# Side-chain changes in a nanobody directed at a GYD domain protein

A helical histidine, able both to pack against other side chains and to form hydrogen bonds, marks the site chosen on a GYD domain-containing protein from Chloroflexota. The binder is a nanobody, numbered sequentially rather than by an antibody scheme. All structures, and every gain, loss or tie described, are computed rather than measured.

Target sequence: MSYYLTQASYSSEAWMAQIKNPENRFEKLRPMLDGHGVEIIQAFFAFGEYDLVIIFSAPDEKTIASVLMTVAGSGAISQMKTTALMAIEEGIDALKAAGSVNYSPPTAN

Starting nanobody: QVQLQESGGGLVQAGGSLRLSCAASGSLSNILQLGWYRQAPGKLRELVAAILGNGSIYYADSVKGRFTISRDNAKNTVYLQMNSLKAEDTAVYYCNALDPEDGEFENYWGQGTQVTVSS

In the starting model, target H36 is surrounded by binder Q33, L47, L52 and Y58, while the binder's CDR3 loop reaches target K28, L29, S74 and A76. Each design is built on and compared with the reference, the best sequence up to that point.

## 1. D102Y

Binder D102, in CDR3, only grazes target E13, A14 and A17. With tyrosine here, predicted binding is essentially unchanged, and the starting sequence remains the reference. Y102 rests against target E13, while binder L32 trades target S74 for M32 and V71. These shifts may offset one another.

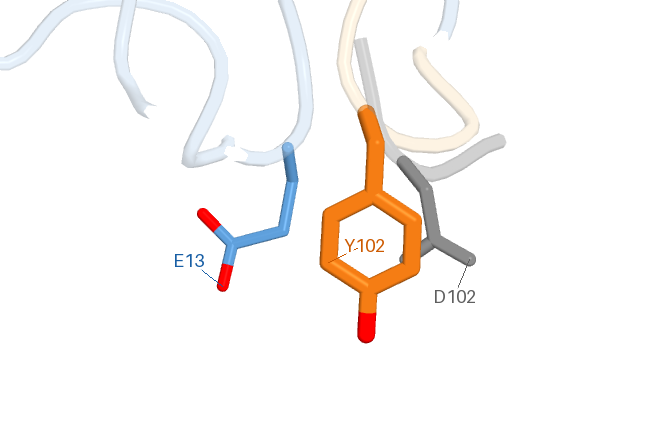
D102Y beside target E13, with the old side chain gray, the new one orange and the target blue. Only one of the repeated predictions is pictured each time, with dashes for its possible hydrogen bonds; the text goes by what most predictions agree on, which may be fewer bonds.

## 2. N54T + F105W

Binder N54 (CDR2) brushes target S66 and T70, and F105 (CDR3) lies against target K28, L29 and A76. The design outperforms the reference in silico, and both changes are carried forward.

T54 now meets target M69 and T70. W105 keeps the phenylalanine's partners and adds R25 and V71, although binder G103 loses its backbone hydrogen bond to R25. The larger indole and the threonine methyl plausibly cover more nonpolar surface, but their contributions cannot be separated.

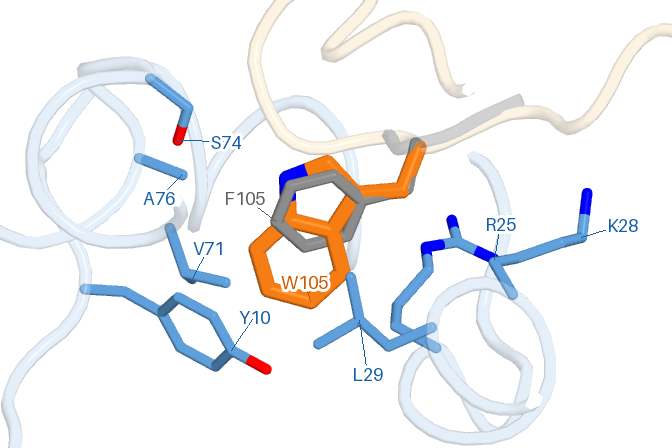
F105W among target R25, K28, L29, V71 and A76.

## 3. L52F + Y58F

In CDR2, binder L52 contacts target H36 and S66, while Y58 leans on H36 and hydrogen-bonds to the target G35 backbone. The pair is predicted to weaken binding greatly, and no reliable binding mode emerges. A rigid ring at 52 may fit poorly, and F58 lacks the hydroxyl for that bond.

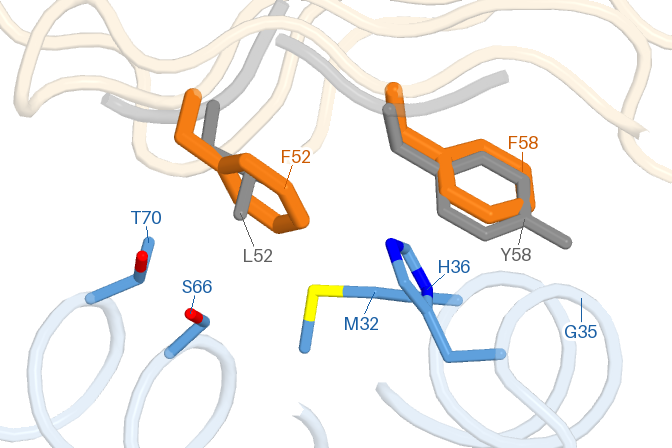
L52F + Y58F near target M32, G35, H36, S66 and T70.

## 4. L52N + Y58E

The same binder residues flanking target H36 become an amide and an acid. This design underperforms by a wide margin in silico and cannot be placed with confidence. Strongly polar groups probably make a poor substitute for the nonpolar cover that leucine and tyrosine give the histidine.

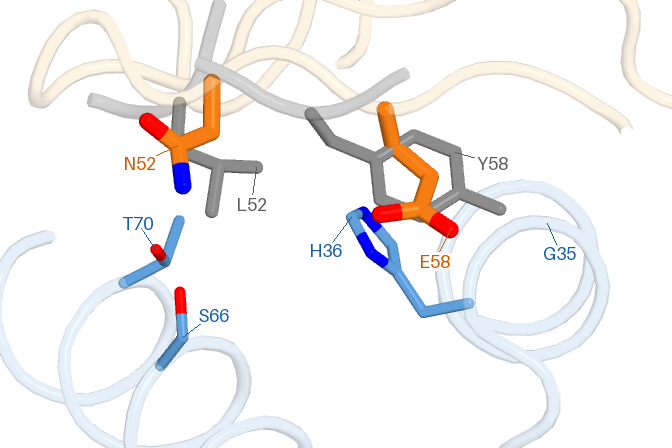
L52N + Y58E near target G35, H36, S66 and T70.

## 5. P100T + W105K

Within CDR3, binder P100 touches target S74, and W105 spans target R25, K28, L29, V71 and A76. Predicted binding weakens sharply, leaving the complex poorly defined. Lysine gives up the broad ring and would bring positive charge near R25 and K28, a likely penalty, though threonine may also alter the loop.

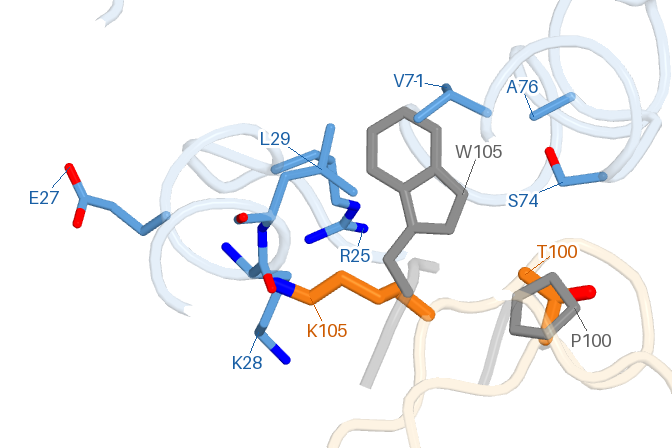
P100T + W105K laid onto the reference pose, with target R25, K28, L29, S74 and A76.

## 6. L98W + W105N

Binder L98 (CDR3) sits against target M32, and W105 covers the patch around target L29 and V71. In silico the design underperforms severely, with no dependable pose. Asparagine may be too small and polar for that patch, while tryptophan at 98 could crowd M32.

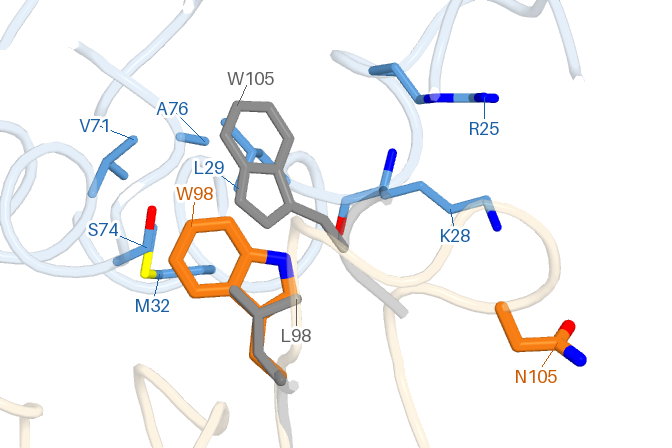
L98W + W105N laid onto the reference pose, with target K28, L29, M32, V71 and A76.

## 7. L52V + E106I

Binder L52 adjoins target H36 and S66, and E106 (CDR3) forms a salt bridge with target K28. The changes are predicted to weaken binding substantially, and the new contacts are uncertain. Isoleucine cannot pair with the lysine's charge and valine has less reach than leucine, so either could be responsible.

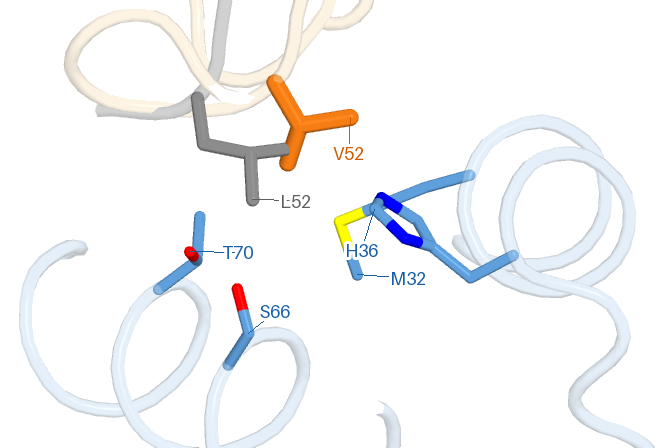
L52V near target M32, H36, S66 and T70.

## 8. Y58H + G103R

Binder Y58 engages target G35 and H36, whereas G103 (CDR3) only skims target A14, R25 and A76. The design underperforms in silico and is dropped.

H58 stays against H36 but loses the bond to G35. R103 reaches target E13, A14 and A76, binder W105 gains target S74 and I77, and binder T54 leaves target T70. The CDR2 losses, or the loss of glycine's flexibility, may outweigh the added contacts.

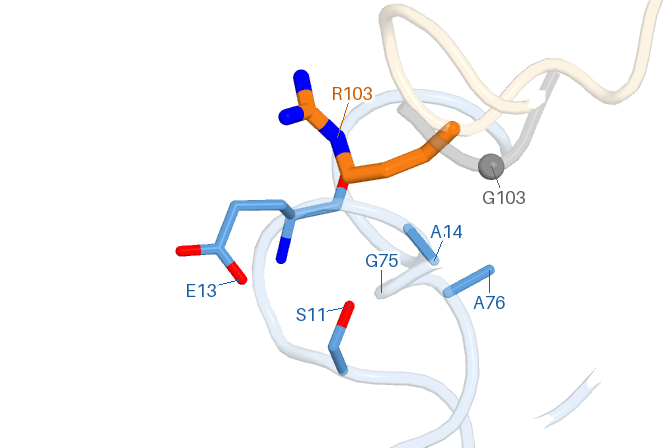
G103R beside target S11, E13, A14, G75 and A76.

## 9. L32S + N107W

Binder L32 (CDR1) rests on target T70 and S74. Binder N107 (CDR3) hydrogen-bonds to the target K28 backbone and touches P31. Much weaker binding is predicted, without a trustworthy pose. Serine offers little nonpolar surface, and an indole may not fit where the small amide meets the helix.

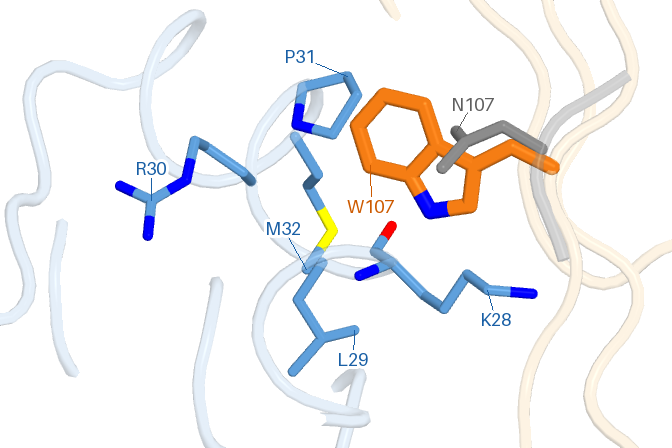
N107W laid onto the reference pose, with target K28, L29, R30, P31 and M32.

## 10. L52V + N107K

These changes replace binder L52, beside target H36 and S66, and binder N107, bonded to the target K28 backbone. The design underperforms heavily in silico, and its placement is unresolved. Lysine could lose that bond and repel K28, but L52V is shared with design 7 and might account for both results.

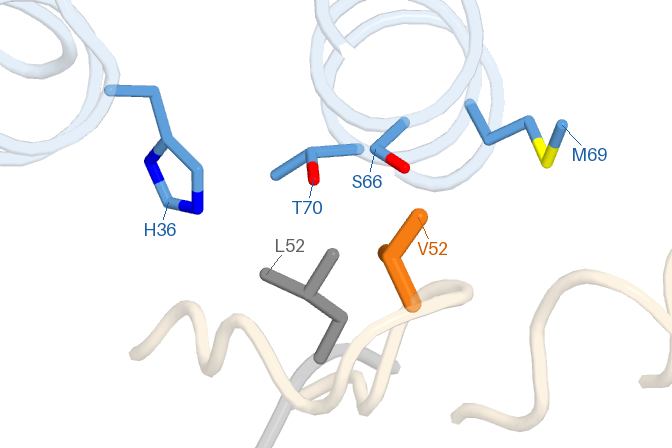
L52V near target H36, S66, M69 and T70.

## 11. L32P + T54Y

Binder L32 contacts target T70 and S74, and binder T54 meets M69 and T70 on the same helix. Binding is predicted to weaken drastically, and no convincing complex forms in the model. Proline may distort CDR1, or tyrosine may be too bulky this close to the helix.

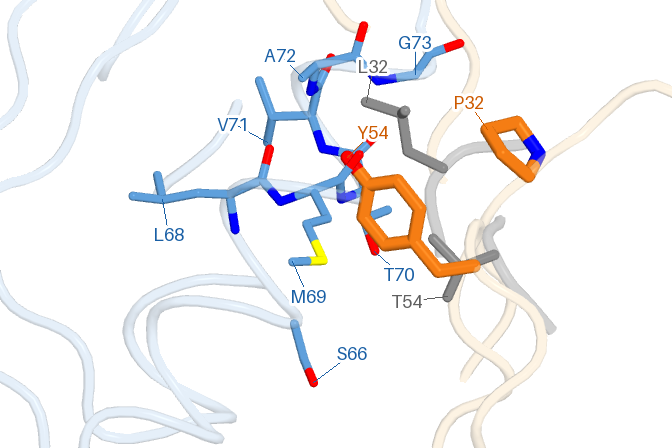
L32P + T54Y laid onto the reference pose, with target S66, M69, T70 and G73.

## 12. G53S + S56T

In CDR2, binder G53 lies at the edge of contact with target T70, and S56 has no consistent partner. The pair is predicted to strengthen binding and enters the reference.

S53 still only grazes T70, T56 brushes target S66, and binder W105 gains a hydrogen bond to target S74. The direct contacts explain little, although the changes might favor a loop shape that seats the binder better.

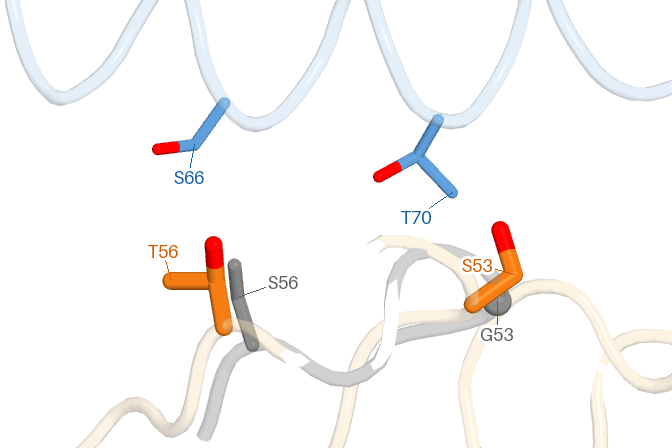
G53S + S56T beside target S66 and T70.

## 13. Y58R

In the updated reference, binder Y58 lies against target H36 without bonding to G35. Arginine underperforms in silico, so tyrosine stays. R58 contacts H36 and restores the hydrogen bond to the G35 backbone, but binder L47 loses touch with H36. Packing around the histidine thus appears to matter more than that bond.

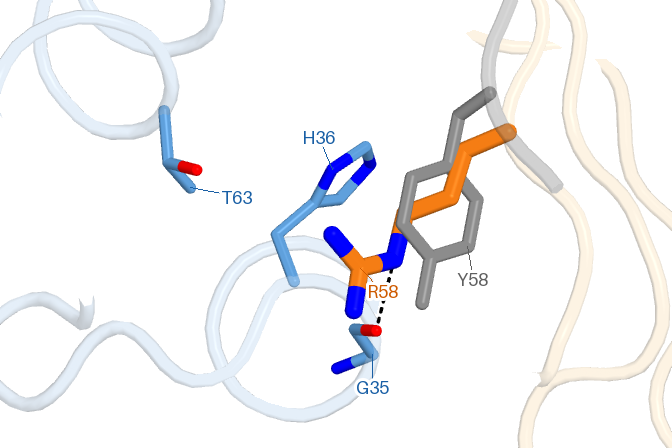
Y58R beside target G35, H36 and T63.

## 14. S53N + N107Y

Binder S53 makes glancing contact with target T70, while N107 meets target P31 and the K28 backbone. The design is predicted to weaken binding greatly and yields no reliable geometry. As in designs 9 and 10, a larger residue at 107 may disrupt the backbone hydrogen bond, though a second change is present each time.

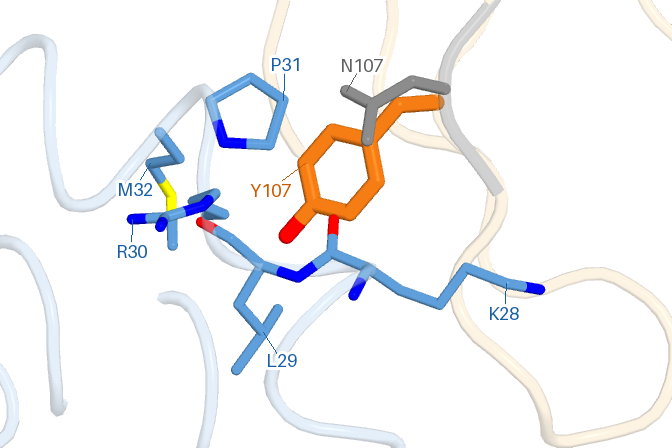
N107Y laid onto the reference pose, with target K28, L29, R30, P31 and M32.

## 15. P100Y

Binder P100, in CDR3, rests against target S74. Tyrosine outperforms proline in silico and is carried forward.

Y100 extends over target S74, G75 and A76 and hydrogen-bonds to E13 and the G75 backbone. Binder N30 also gains a bond to the target S74 backbone. The gain belongs to this change alone, probably because tyrosine supplies both a ring to cover these small residues and a hydroxyl for polar partners.

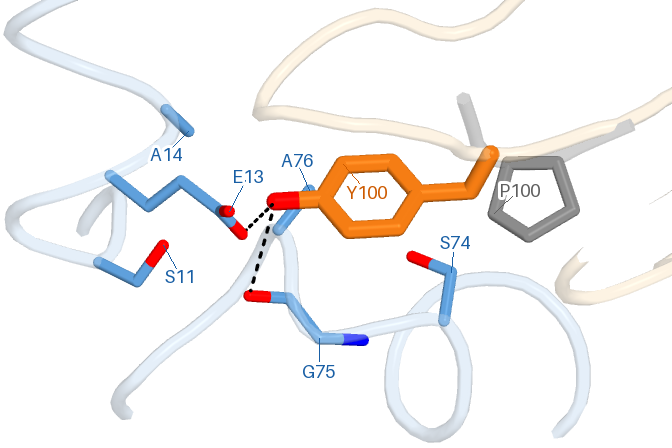
P100Y among target E13, S74, G75 and A76.

## 16. L52Y + Y58F

Binder L52 and Y58 both lie against target H36. The design underperforms by a large margin in silico and is not kept. Both new rings touch H36, and Y52 adds a hydrogen bond to it and reaches target M32. However, binder Q33 loses its own bond to H36, and binder T54 leaves target M69. The bulkier residue may disturb a well-fitted arrangement, although Y58F, shared with design 3, could also contribute.

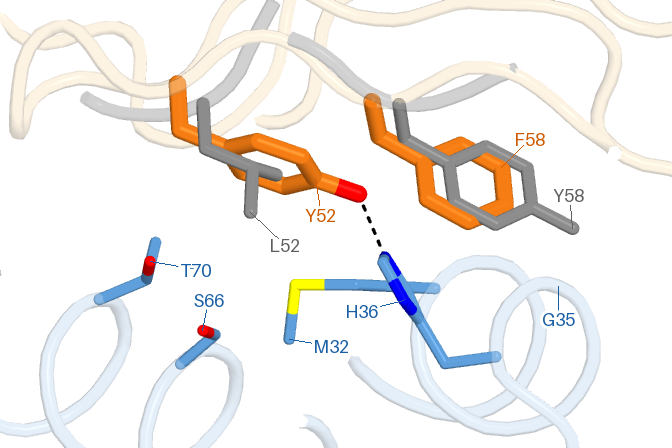
L52Y + Y58F near target M32, G35, H36, S66 and T70.

## Final design and target preferences

The best design carries G53S + N54T + S56T + P100Y + F105W. It far outperforms the starting nanobody in silico, and its interface is predicted with moderate confidence.

Final sequence: QVQLQESGGGLVQAGGSLRLSCAASGSLSNILQLGWYRQAPGKLRELVAAILSTGTIYYADSVKGRFTISRDNAKNTVYLQMNSLKAEDTAVYYCNALDYEDGEWENYWGQGTQVTVSS

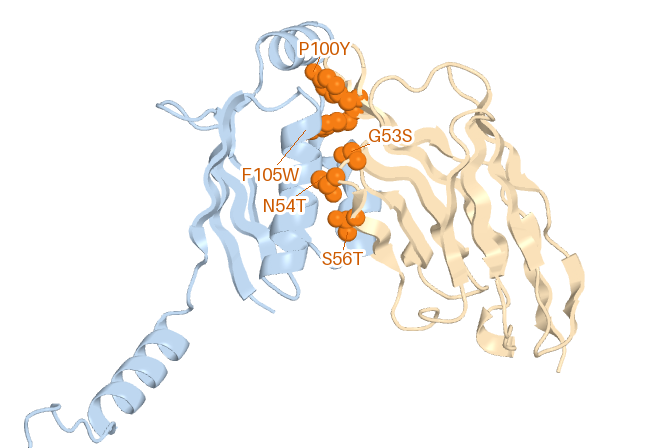
The final complex, with the target pale blue, the binder pale orange and side chains that differ from the start as orange spheres.

The predictions favor large aromatics at two CDR3 positions: Y100 over target S74 to A76, and W105 against target R25, L29, V71, A76 and I77. They also favor small hydroxyl-bearing residues at binder 53, 54 and 56. Only the benefit of Y100 is isolated.

Around target H36, the preferred binder set remains Q33, L47, L52 and Y58. Binder Y37, L98 and W109 cover target P31 and M32, and binder L32 gives nonpolar contact to target T70 and S74. Target K28 is met by an acid at binder 106 and a small amide at 107.

The predictions disfavor arginine at 58 and, on evidence from paired changes only, replacing L32 or L52, placing lysine or asparagine at 105, and enlarging 107. Extra contacts are best avoided when they come at the cost of the existing fit around target H36.